# Refining a nanobody against a lasso peptide biosynthesis B2 protein

The target is the lasso peptide biosynthesis B2 protein of Halorubrum sp. Atlit-26R, possibly just one domain of it.

Target sequence: MNIWTDTERGAPGGREAIREYVDAVGDADPEINAIIERGAWRDTSPPADDVEAIGELAEAVGRTPRRCYRNAREVAGAAGRDDVRYVEGIAVPPTVPVATKHAWVEVDGSVVEVTWEDTPVPGEGTAYYGVPIELDTVLETVNDRGTDGPVITEVDR

The site centres on the target's P93–V98 loop and the strand residues T100 and H102. It also takes in R66, R67, C68, T115 and W116, and a helical patch of E20, Y21, A24 and V25. The binder is a 116-residue nanobody, numbered sequentially rather than by an antibody scheme.

Starting nanobody: QVQLQESGGGLVQAGGSLRLSCAASGNNIDIDFMGWYRQAPGKEREFVAGIKEVITVYADSVKGRFTISRDNAKNTVYLQMNSLKPEDTAVYYCAAAEFDDPPLYWGQGTQVTVSS

At the outset, the nanobody's F33, K52, V57 and L104 lie against target V96 or V98. Its framework residues Y37 and F47 meet target T95 and P97, and its CDR3 reaches target R66 and W116.

Nothing here was measured: all structures and effects on binding come from a model. Each step mutates the working design, the best nanobody so far, and is compared with it.

## 1. N28T + P102A + P103I

Predicted binding is improved. In CDR3, A102 keeps the proline's backbone hydrogen bond to target T95 and its packing on W116, but gives up target P93. I103 only grazes target T95, and CDR1 position 28 makes no lasting contact with either side chain. The nanobody's E98 now packs against target R66.

Removing adjacent prolines may let the loop settle more comfortably, though no single mutation can take the credit. All three enter the working design.

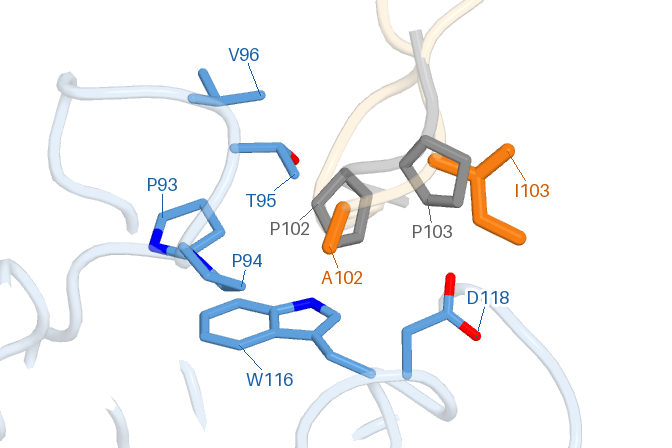
P102A + P103I near target P93, T95, W116 and D118, with old side chains in gray, new ones in orange and target residues in blue. Dashes in these pictures mark polar contacts in a single prediction; the discussion ignores those that don't recur across predictions.

## 2. F99Y

This mutation is predicted to be harmless. CDR3 residue F99 only brushes target R66 and T100, and tyrosine adds just a passing contact with target K101. The new hydroxyl finds no steady partner, and F99 stays.

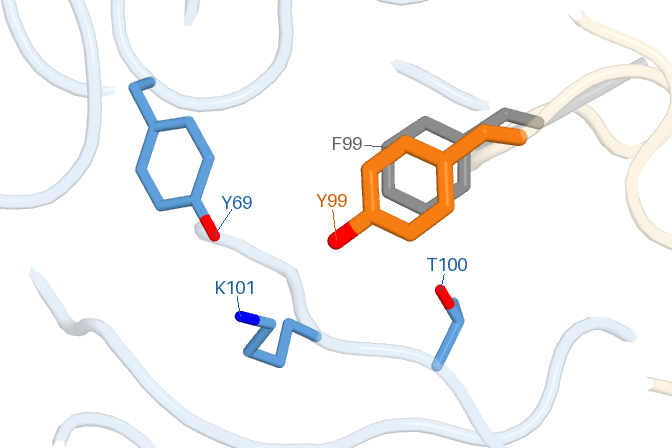
F99Y with target Y69, T100 and K101.

## 3. V57T + D100R

Predicted binding is sharply reduced, and the model cannot place the nanobody reliably. Before the change, V57 in CDR2 packed on target V98. D100 in CDR3 lay against target R66 and C68 and hydrogen-bonded to target H102 and W116.

A long, positive arginine beside target R66 is a plausible cause, but threonine also brings polarity to a hydrophobic contact. Both mutations are discarded.

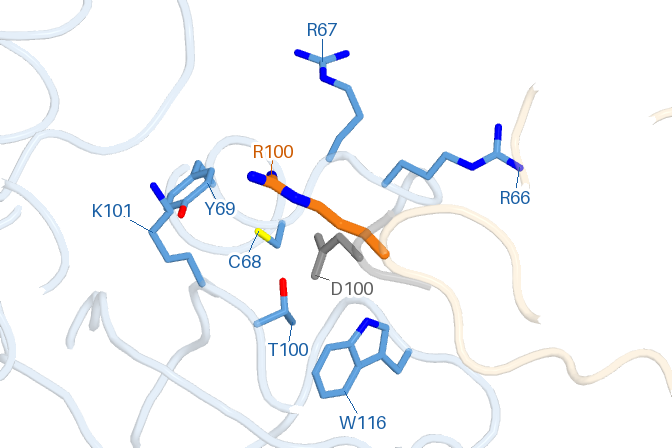
D100R with target R66, R67, C68 and W116.

## 4. K52Q + F99Q

The pair is predicted to be tolerated, with no clear gain. In CDR2, Q52 preserves the lysine's packing on target V98 and its hydrogen bond to the backbone of target A99, but loses the bond to target T100. Q99 remains at the fringe of target R66. Neither the lysine's charge nor the aromatic ring seems essential, and the working design stays as it is.

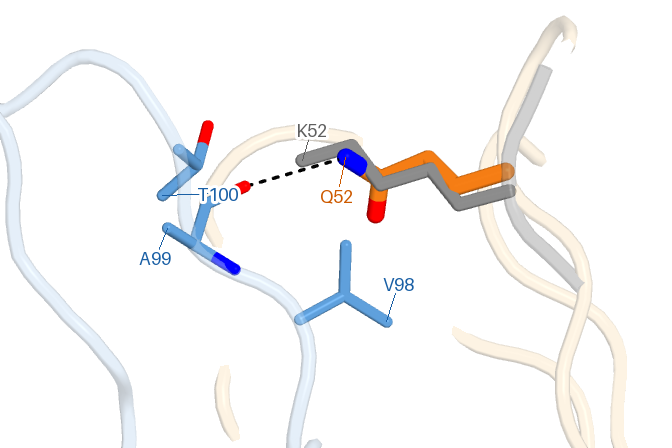
K52Q with target V98, A99 and T100.

## 5. K52N + I103N

This variant is superior by the score. The short N52 gives up the lysine's hydrogen bonds and hardly reaches target V98 and A99, while N103 has no steady contact. Nearby, the nanobody's V54 gains packing on target Y21 and A24, and its I55 moves from Y21 to E20.

A shorter residue at 52 may let CDR2 sit better on the helix, although position 103 could also contribute. Both mutations are carried forward.

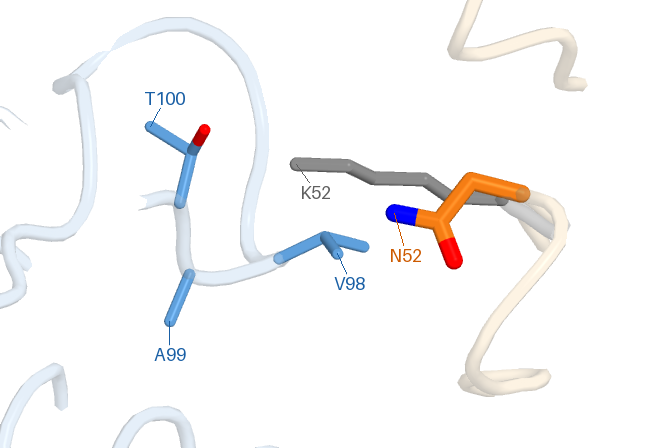
K52N with target V98, A99 and T100.

## 6. F33V

The smaller side chain is predicted to be advantageous. In CDR1, phenylalanine packed on target V96 and V98, whereas valine packs on V98 alone. A compact hydrophobic group presumably fits this loop better than a ring does, so more contact is not always better. V33 joins the working design.

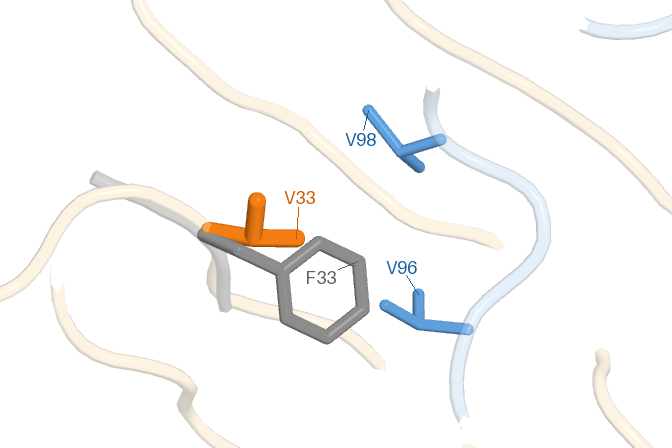
F33V with target V96 and V98.

## 7. D32Y + V54S + D101G

Together these are predicted to be very damaging. Y32 in CDR1 packs on target T100, which the aspartate only skimmed. S54 keeps target Y21 but loses A24, and G101 forfeits the salt bridge to target R66. The nanobody's D100 also loses side-chain hydrogen bonds to target H102 and W116.

The nanobody's D30 picks up a salt bridge to R66, apparently without making up for the losses. The blame cannot be divided, and none of the mutations is kept.

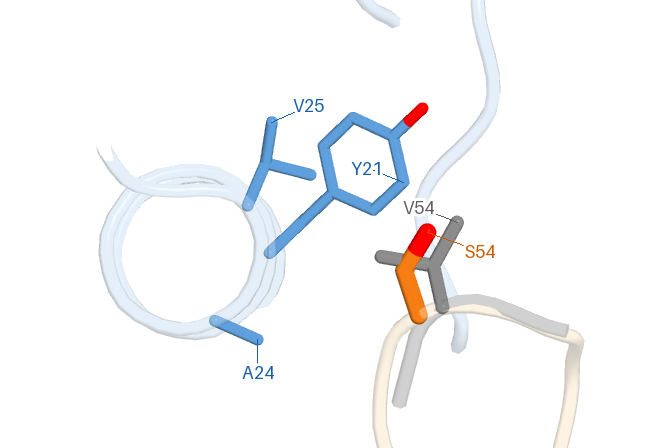
V54S with target Y21, A24 and V25.

## 8. F99E + D100G + A102P

Predicted binding is reduced. The nanobody's D100 had been hydrogen-bonding to target H102, W116 and the backbone of C68, but glycine retains only the backbone bond to W116. E99 gains a backbone hydrogen bond to target R66, and P102 regains target P93. The salt bridge to R66 passes from the nanobody's D101 to its D30.

Losing the aspartate's polar network probably outweighs these gains. The working design remains that of step 6.

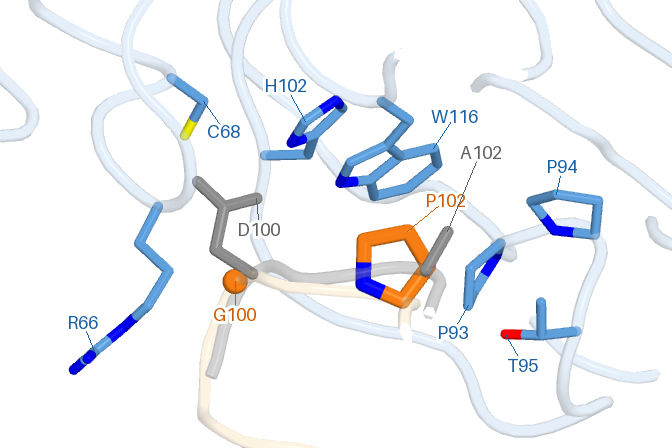
D100G + A102P with target R66, C68, P93, T95, H102 and W116.

## 9. D101S + A102G

The result is inferior by the score. S101 cannot form the salt bridge to target R66, though the nanobody's D30 again supplies one. G102 loses the alanine's packing on target W116 and its backbone bond to T95. Lost charge, lost packing and a floppier CDR3 could each matter, and the pair is dropped.

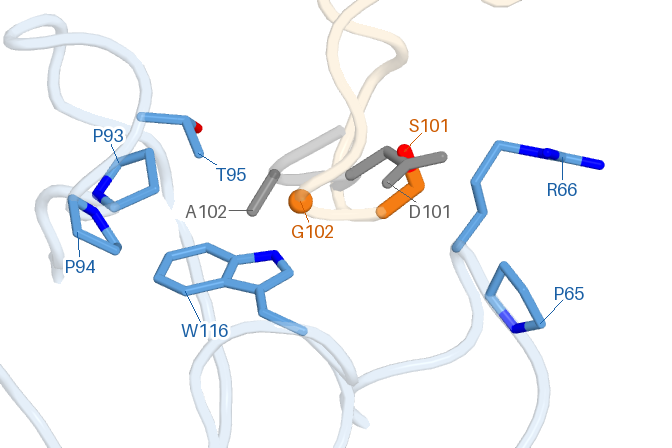
D101S + A102G with target R66, T95 and W116.

## 10. D32L

This single mutation is predicted to be severely harmful. The nanobody's D32 scarcely meets target T100, and leucine has no steady contact at all. Its N52 and V54 even gain packing, on target V98 and V25 respectively.

The contacts do not explain the result. Aspartate may support the shape of CDR1 or the charge balance, which would also fit step 7. D32 is retained.

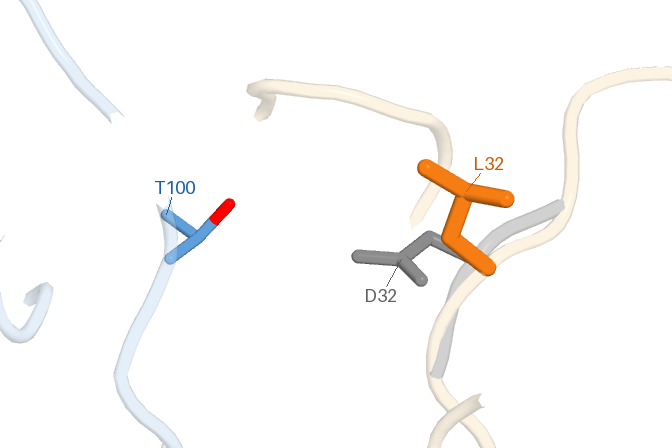
D32L with target T100.

## 11. V33Y + D100I

Predicted binding is greatly reduced. Y33 brings back a ring against target V96 and V98, much like the one removed in step 6. I100 packs on target P93 and T100 but cannot make the aspartate's side-chain hydrogen bonds, and the nanobody's D101 loses its salt bridge to target R66. Hydrophobic packing seems a poor substitute for that polar network, though the tyrosine may share the blame. Neither is adopted.

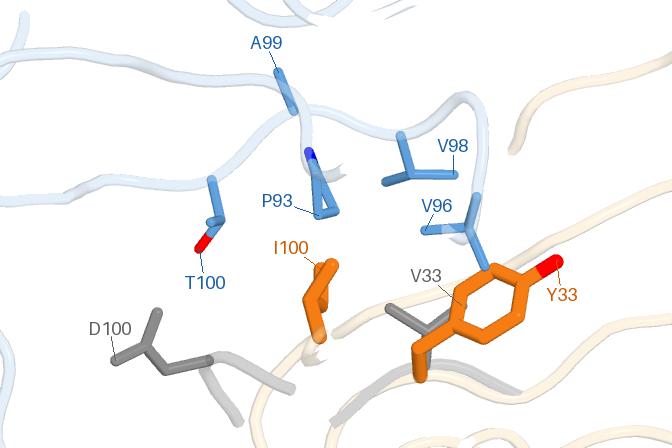
V33Y + D100I with target P93, V96, V98 and T100, the old binder laid onto the new pose.

## 12. N52K + D100G + A102P

This combination is far inferior by the score. K52 packs on target V98 without recovering its earlier hydrogen bonds, and CDR2 loses packing on target Y21 and E20. G100 makes only glancing contact with target R66 and W116, while P102 again reaches target P93.

The larger drop than in step 8 fits a cost for lysine at 52, but the variants also differ at position 99. The working design is unaltered.

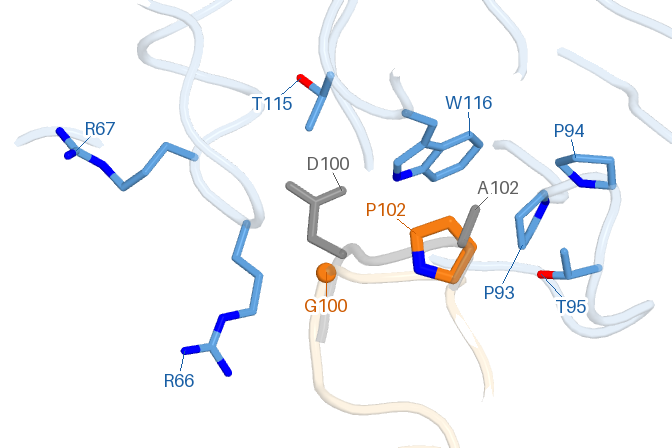
D100G + A102P with target R66, P93, T95 and W116.

## 13. F99W

Predicted binding is essentially unchanged. Like phenylalanine, tryptophan only brushes target R66. The salt bridge to R66 shifts from the nanobody's D101 to its D30, so that exchange need not be costly in itself. Position 99 again looks permissive, and F99 stays.

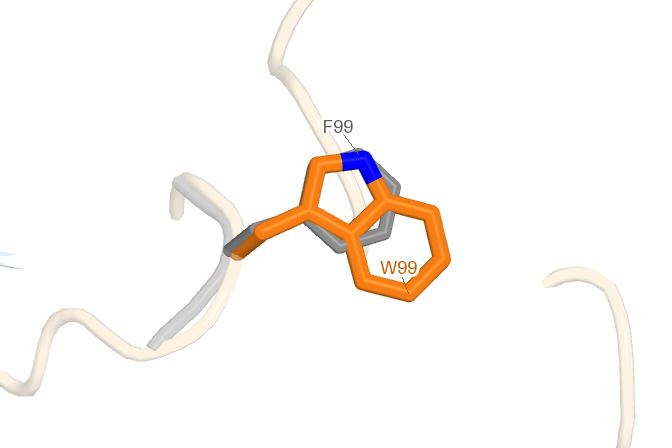
F99W, with no target residue close enough to be drawn.

## 14. N52H

Histidine is predicted to be harmful. It packs on target V98 and T100 and hydrogen-bonds to the latter, doing more locally than asparagine did. However, the pose shifts: the nanobody's V54, I55 and V57 lose their packing on target Y21, E20 and V98 respectively, while its CDR1 gains contacts with R66.

As lysine may have done, the larger residue seems to engage the target at its neighbours' expense. N52 is kept.

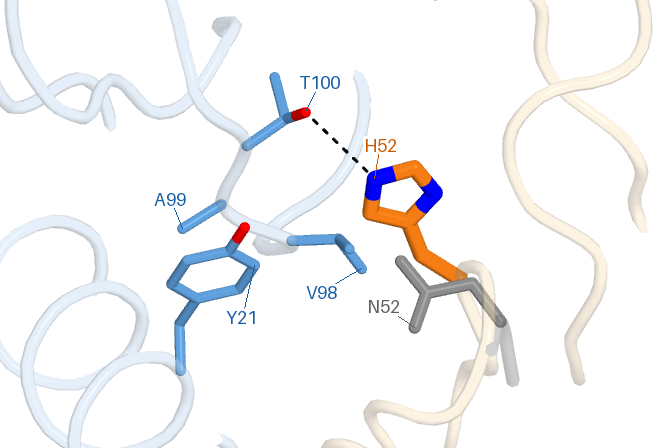
N52H with target Y21, V98, A99 and T100.

## 15. A102V

Predicted binding is reduced. Valine keeps the backbone bond to target T95 and the packing on W116, and adds target P94. No lost contact accounts for the drop, although a branched side chain may crowd this spot or strain CDR3. Alanine stays.

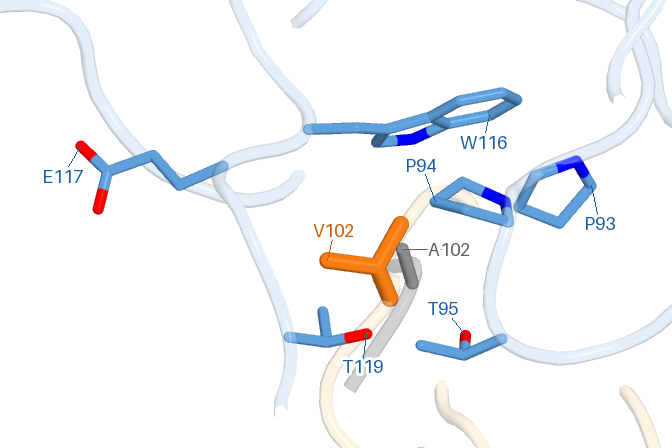
A102V with target P94, T95 and W116.

## 16. I55L

The swap is predicted to be tolerated, with no real benefit. In CDR2, leucine packs on target E20 and A24 as isoleucine did, and also on Y21. The helix appears to accept either shape, and I55 remains.

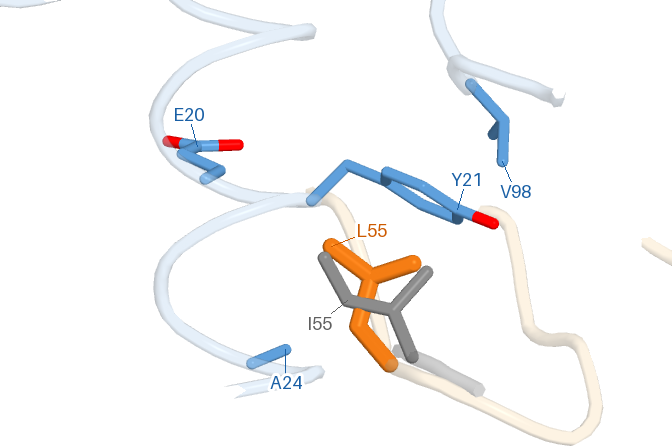
I55L with target E20, Y21 and A24.

## The resulting design

The best design is the one reached in step 6, carrying N28T + F33V + K52N + P102A + P103N. Its predicted binding is much improved over the start, and its interface is modelled with confidence.

Final nanobody: QVQLQESGGGLVQAGGSLRLSCAASGNTIDIDVMGWYRQAPGKEREFVAGINEVITVYADSVKGRFTISRDNAKNTVYLQMNSLKPEDTAVYYCAAAEFDDANLYWGQGTQVTVSS

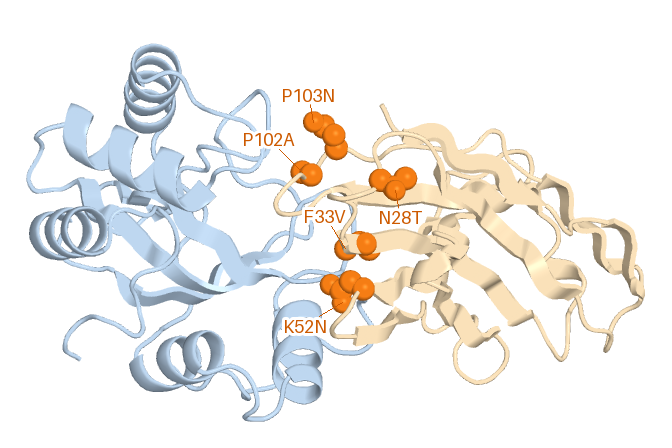
The whole final complex, with the target in pale blue, the binder in pale orange and the side chains that differ from the start as orange spheres.

## What this target wants

The predictions favor an acidic CDR3. The nanobody's D100 hydrogen-bonds to target C68, H102 and W116, and its E98 and D101 form salt bridges with target R66. Every variant replacing D100 or D101 fares worse, though each carries other mutations too. At nanobody position 102, alanine is favored over valine, packing on target W116 while its backbone bonds to T95.

Elsewhere, the model favors modest hydrophobic side chains: nanobody V33 and V57 on target V98, and V54 with isoleucine or leucine at 55 on the helix. The nanobody's Y37, F47 and L104, never varied, hold target T95 and P97. A short asparagine suits nanobody position 52, and position 99 accepts several side chains.

The predictions argue against bulky residues at nanobody positions 33 and 52, removing the CDR3 acids, and putting a hydrophobic residue in place of D32, however little it touches the target.